Client: The target is the ATP-dependent Clp protease adapter protein ClpS from a Caldilineaceae bacterium: MVERMDVETFLSVAMNQDDPAAAVTVPGPDIATADPEVVTDRPPADVTAPLYKVLIHNDDVTPLDYVIRILRRIFMLSQELAEHVAETAHNEEVAIVVIRPRPEAEKLVGAARLQSRADGYPLTFSLEPDE

The starting nanobody, numbered sequentially, is: QVQLVESGGGLVQAGGSLRLSCAASGFTGGGYIGYWYRQAPGKEREWVAAIDSGDGFTRYADSVKGRFTISRDNAKNTVYLQMNSLKPEDTAVYYCNVKRLSFSRKTQDYWGQGTQVTVSA

Modelled complex:
Amino acid sequence: MVERMDVETFLSVAMNQDDPAAAVTVPGPDIATADPEVVTDRPPADVTAPLYKVLIHNDDVTPLDYVIRILRRIFMLSQELAEHVAETAHNEEVAIVVIRPRPEAEKLVGAARLQSRADGYPLTFSLEPDE
Amino acid sequence: QVQLVESGGGLVQAGGSLRLSCAASGFTGGGYIGYWYRQAPGKEREWVAAIDSGDGFTRYADSVKGRFTISRDNAKNTVYLQMNSLKPEDTAVYYCNVKRLSFSRKTQDYWGQGTQVTVSA
């Protein structure tokens, strides 16, 4: 019987070089509109705005590399943090992605869900209050 | 649904070259291992080459090292096999195979229909 290479054998050898980043470095025109000359005159801080945890849930269908790409592209996580979040969700079935005010959290979840559905994946996110 | 379509096979004289392509549809992003297998008449299917779509790490069967090169184009979701210095014993149906891990580390496995390569003496 001729020796066969399978994905687990190949992956164990290749796991030492796991940076599947499709890094597109686009220097956006992101001039912050913050005005440094008026530091003491700012709108009232909304310190009572409730924060929400964005949670990502494990599944058997969504490719692992796709999960990392969504975390990096939509949630703006670093490669290292995205890998950590994905590993946490694999081990714990759920992981915190980011913590944001509700409107932003809903927008991020909406974008991630829309993209994952367009790509045919059941990747699931939820929100819960950060308290 | 994922579909893999091989192309580039044909008849070639010994010492010649062919380039096989495996185009994926219904497949988004990277994060897969691309493989080529081949099956000669009356023989079991055998592994030829593998490539990690992410970092381009490659492995080859001993029988093709130095003659064949596997590559990929992630923008086109395509895996290639450049076959040089072809020999009659390379005659086979060549199959593209793509494997990836799910979020839960379950293996997802896809195969193409195969493309015939015939190398005449």

Consultant: All structures and outcomes here are computed predictions, with no binding measured.

Client: What does F103->W do in the binder's CDR3? F103 nestles among the target's I56 through D59, V67, A86, A89 and L123, and pairs backbones with T62.

Consultant: The modelled interface deteriorates, and no reliable pose emerges. Tryptophan is probably too bulky for this pocket. The starting design remains our template, the best so far.

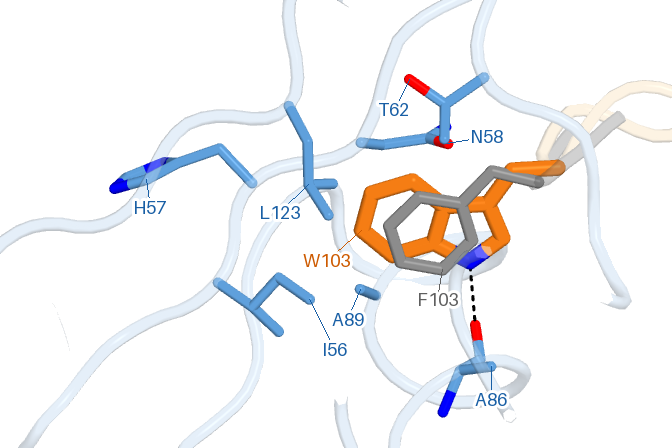
F103->W amid I56, H57, A86 and L123, with the old side chain gray, the new orange and target residues blue throughout the close-ups. Throughout, dashed lines are the polar contacts of just the one model drawn; the discussion ignores those that don't recur across predictions.

Client: And F103->L with F57->L? F57, in CDR2, rests on the target's F10.

Consultant: The modelled interface improves, making this the template. L57 only grazes F10, while L103 keeps the T62 backbone bond and packs against the target's N58, V67 and A86. Leucine may fit the pocket more comfortably, but neither swap can take the credit alone.

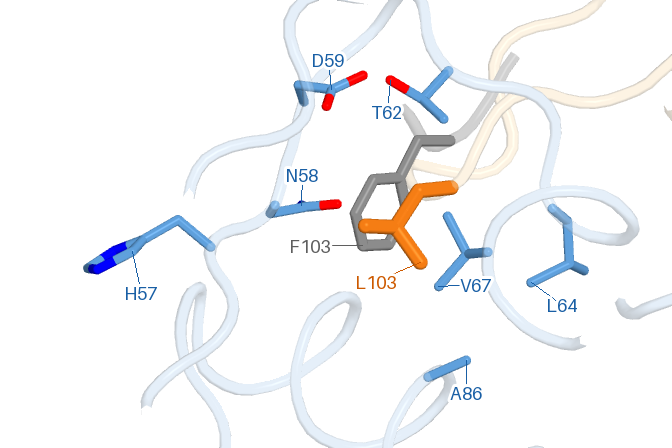
F103->L with target residues including N58, T62, V67 and A86.

Client: From that template, what about L103->W, replacing the leucine against N58, V67 and A86?

Consultant: This time the modelled interface deteriorates sharply, again without a dependable pose. The double ring seems too large in either background, so L103 stays.

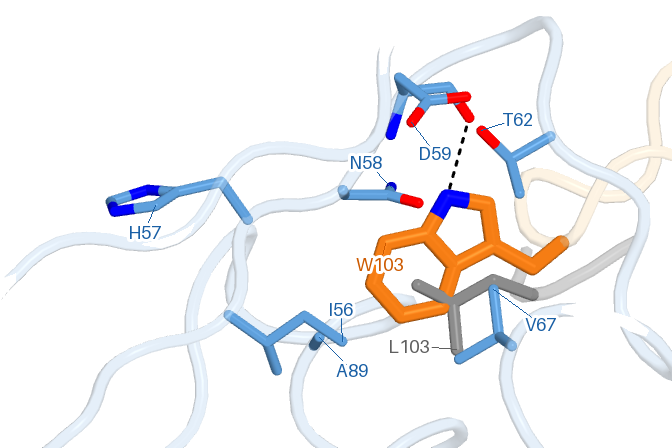
L103->W with the target's I56, N58, T62 and V67.

Client: How about R100->Y in CDR3? The arginine lies against the target's P63.

Consultant: The modelled interface improves greatly, and Y100 joins the template. It packs on the target's V61 and P63 and hydrogen-bonds to V61's backbone, a bond the binder's Q108 gives up. CDR1 rearranges its contacts too: F27 and G30 reach the target's Y121 and G29 bonds to R69, while G31 lets go of D65. A flat ring likely suits this valine and proline surface better than a flexible, charged chain.

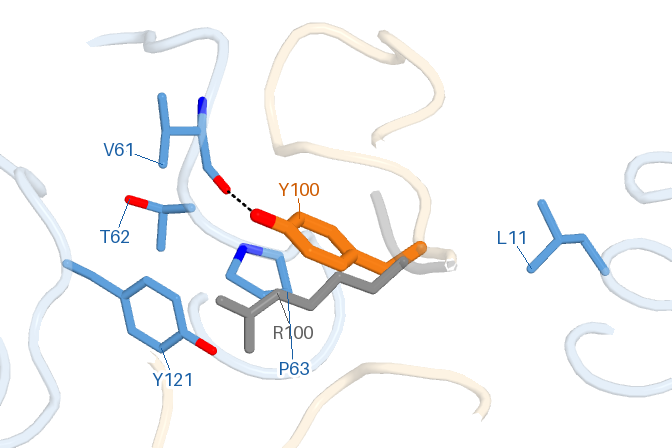
R100->Y beside the target's V61, T62 and P63.

Client: Take Y35->F with R105->K. Y35, in CDR1, touches the target's M5. R105, in CDR3, lies on L64 and H90 and forms a salt bridge with E87.

Consultant: With that pair the modelled interface deteriorates, so the template stands. F35 leaves M5 and just brushes F10. K105 retains E87 and H90 but misses L64, and the binder's G30 loses its bond to Y121. Either the missing hydroxyl or lysine's smaller tip could be responsible.

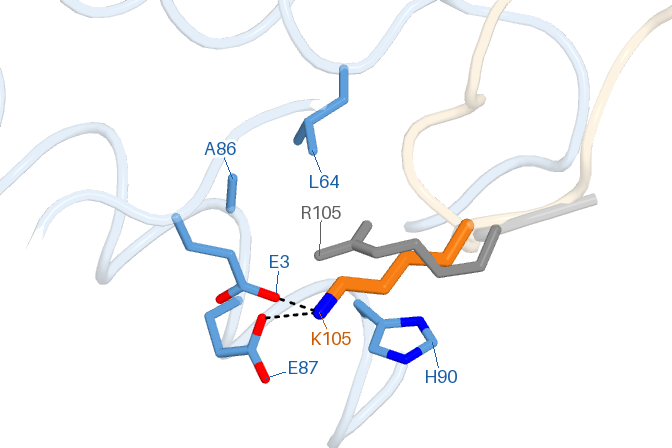
R105->K near the target's L64, E87 and H90.

Client: Suppose that same Y35 gets Y35->W, alongside D52->E? D52, in CDR2, hardly meets the target's A14.

Consultant: The modelled interface deteriorates, and neither is kept. W35 spans the target's M5 and F10, and E52 reaches F10, but the binder's R59 loses M5. E52 also sits near the target's D65, so repulsion may offset the added packing.

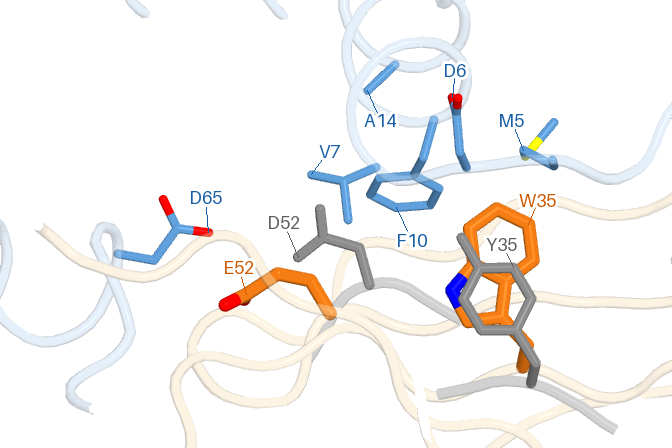
Y35->W and D52->E with the target's M5, F10, A14 and D65.

Client: What of G29->S with Y100->K? G29's backbone bonds to the target's R69, and Y100 covers V61 and P63.

Consultant: A large deterioration of the modelled interface follows, with no trustworthy pose, and both are dropped. Losing the tyrosine ring is a plausible cause, though the serine may contribute.

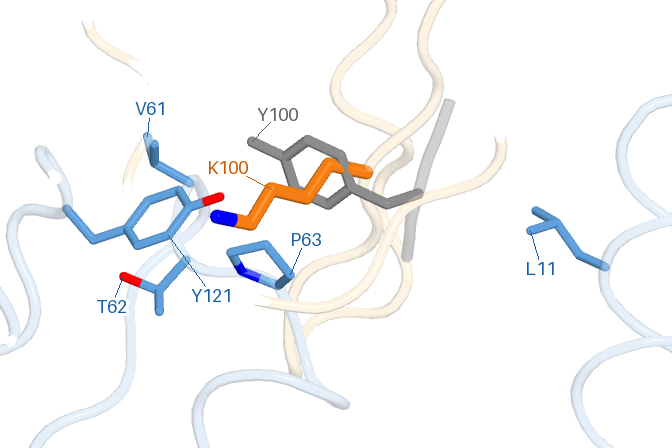
Y100->K overlaid on the template's pose, near the target's V61 and P63.

Client: And G29->Y alone, at the CDR1 glycine bonded to R69?

Consultant: The modelled interface deteriorates, so glycine stays. Y29 packs on the target's Y66, but the R69 bond disappears, as do the binder's G30 bond to Y121 and I33 contact with L11. The loop may depend on glycine's backbone freedom.

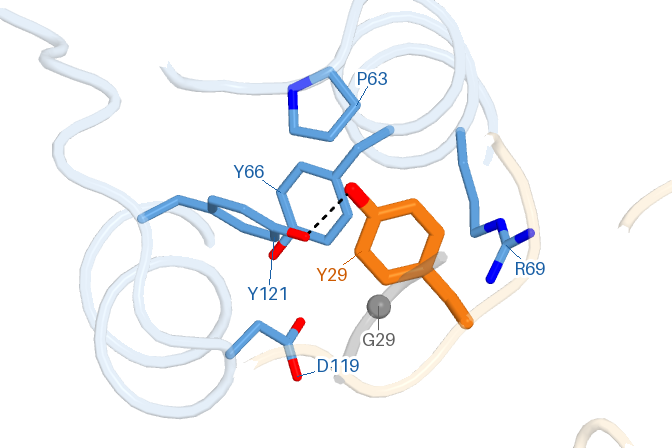
G29->Y among the target's Y66, R69 and Y121.

Client: What happens with R105->S, given arginine's contacts with the target's L64, E87 and H90?

Consultant: Here the modelled interface deteriorates severely and the pose becomes uncertain. Serine is short and neutral, so it presumably supplies neither the packing nor the salt bridge. The template keeps R105.

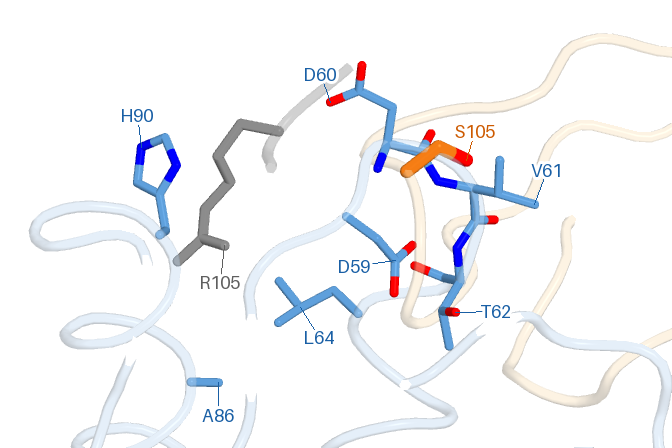
R105->S overlaid on the template's pose, with the target's L64, A86 and H90.

Client: Consider I33->L with S104->G. I33, in CDR1, packs on the target's F10 and L11. S104, in CDR3, hydrogen-bonds with N58, D59, D60 and H90.

Consultant: They make the modelled interface deteriorate, and are not adopted. L33 trades L11 for A14. G104 keeps backbone bonds to N58 and D59 but loses D60 and H90. The binder's T28 replaces F27 and G30 at the target's Y121, and Y100 no longer packs on V61. The serine hydroxyl probably matters, though its effect is not isolated.

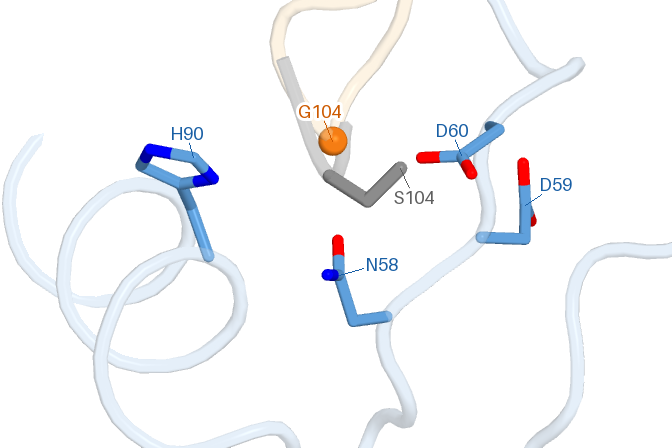
S104->G beside the target's N58, D59, D60 and H90.

Client: What if that hydrogen-bonding serine gets S104->Y, together with K99->F? K99, also in CDR3, leans on the target's V7.

Consultant: The modelled interface deteriorates badly, leaving no credible pose and the template unchanged. A ring at 104 may crowd the target's N58 to D60 loop, but F99 could also be at fault.

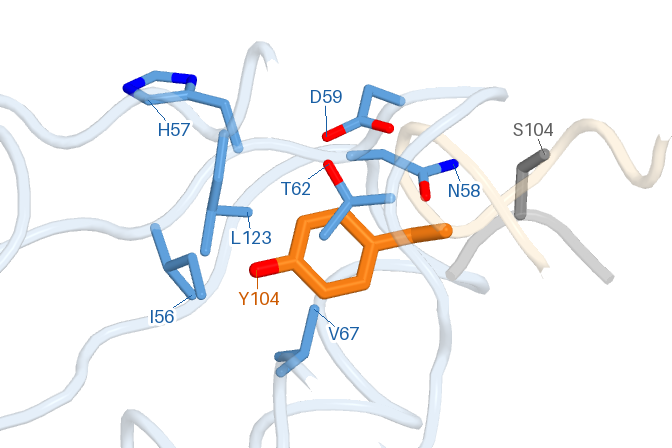
S104->Y overlaid on the template's pose, near the target's H57, N58 and D59.

Client: How do D55->L and R105->Y fare? D55, in CDR2, skims the target's Q17, while R105 holds L64, H90 and E87.

Consultant: The modelled interface deteriorates markedly, so both are discarded. The pose shifts, with the binder's F27 moving from the target's Y121 to P63, and L55 finds no stable partner. Y105 still packs on L64 and H90 but cannot form the salt bridge, which suggests that packing alone is insufficient there.

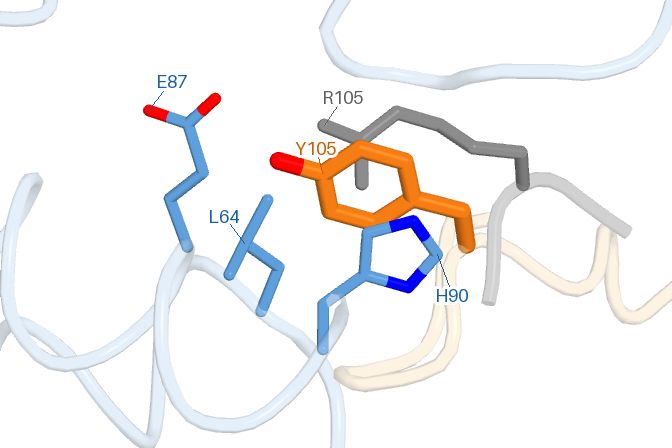
R105->Y by the target's L64, E87 and H90, with the template overlaid on the variant's pose.

Client: What about Y100->R with Q108->E? Y100 sits on the target's V61 and P63, and Q108, in CDR3, bonds to D60's backbone.

Consultant: There is a steep deterioration in the modelled interface, with no convincing pose, and the template holds. Removing tyrosine undoes an earlier gain. Yet earlier designs held a pose with R100, so E108 probably adds harm by bringing negative charge near the target's D60.

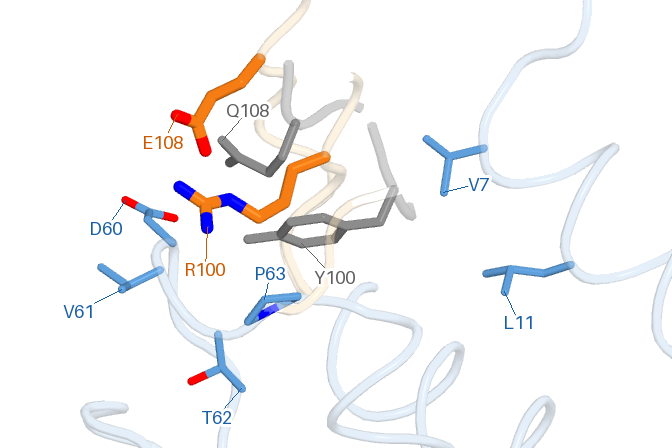
Y100->R and Q108->E with the target's D60, V61 and P63.

Client: And G31->V with L101->N? G31, in CDR1, lightly touches the target's P63, D65 and Y66. L101, in CDR3, pairs backbones with L64.

Consultant: The modelled interface deteriorates, and neither carries forward. V31 packs against D65 and bonds to it through its backbone, and N101 preserves the L64 bond. However, the binder's I33 loses L11 and Y100 stops packing on V61, so one or both swaps may unsettle neighbouring residues.

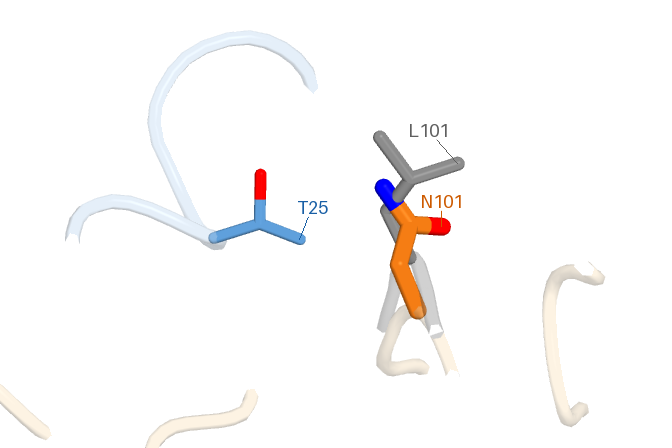
L101->N and the target's T25, with the template overlaid on the variant's pose.

Client: What comes of L103->Y with Q108->Y? L103 occupies the target's pocket at N58, V67 and A86, and Q108 bonds to D60's backbone.

Consultant: The modelled interface deteriorates, leaving the template as it is. Y103 reaches the target's A89 and L123 and bonds to the backbone of H57 through D59, while Y108 adds packing on D60 and V61. But the binder's S104 loses its backbone bonds to N58, D59 and H90. The new rings may gain their contacts at that serine's expense.

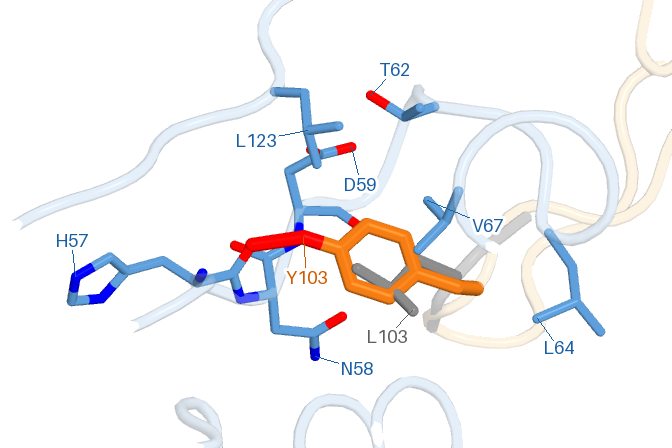
L103->Y among the target's H57, N58, D59, V67 and L123.

Client: How about F27->L with R59->K? F27, in CDR1, packs on the target's Y121, and R59, in CDR2, on M5 and F10.

Consultant: The modelled interface improves, and both enter the template. L27 still meets Y121, while K59 keeps F10 and gives up M5. These contacts do not explain the gain or show which swap brings it.

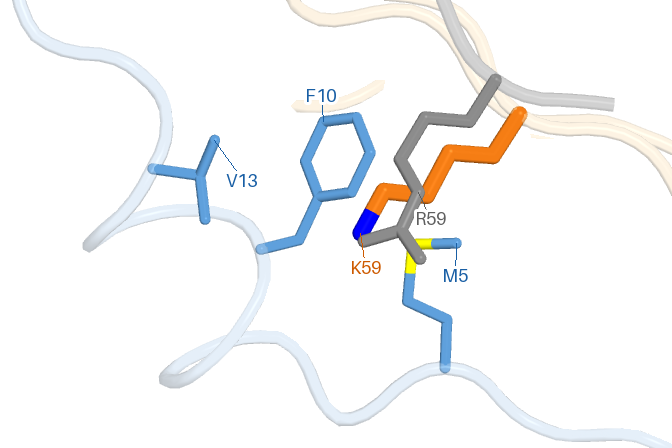
R59->K near the target's M5, F10 and V13.

Client: Which design is best overall?

Consultant: That one, carrying F27->L, F57->L, R59->K, R100->Y and F103->L. Its modelled interface is confidently predicted and greatly improved over the start: QVQLVESGGGLVQAGGSLRLSCAASGLTGGGYIGYWYRQAPGKEREWVAAIDSGDGLTKYADSVKGRFTISRDNAKNTVYLQMNSLKPEDTAVYYCNVKYLSLSRKTQDYWGQGTQVTVSA

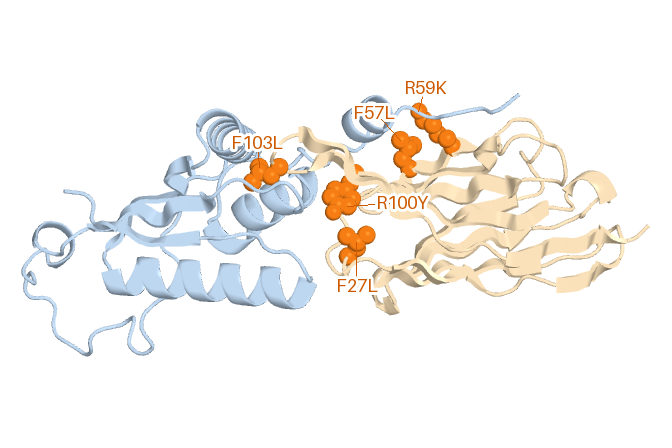
The whole final complex, with the target pale blue, the binder pale orange and side chains that differ from the start as orange spheres.

Client: So what does this target want from a binder?

Consultant: The predictions favor a CDR3 whose backbone bonds along the target's N58 to L64 stretch. They favor tyrosine at binder position 100, over V61 and P63, which is the clearest single gain. They also favor a moderately sized hydrophobic residue such as leucine at 103, and a small hydrogen-bonding serine at 104. Arginine is preferred at 105, against the target's L64 and H90, although its E87 salt bridge is absent from the final model.

Around that core, the best model has the binder's L27 on Y121, flexible G29 and G30 bonding to R69 and Y121, and I33 and Y35 on the target's hydrophobic M5, F10 and L11.

The predictions argue against tryptophan at 103, serine at 105 and tyrosine at 29. Less certainly, since those swaps come in pairs, they discourage bulk at 104 and glutamates near the target's D60 or D65. Extra contacts are a poor bargain when existing backbone bonds are lost.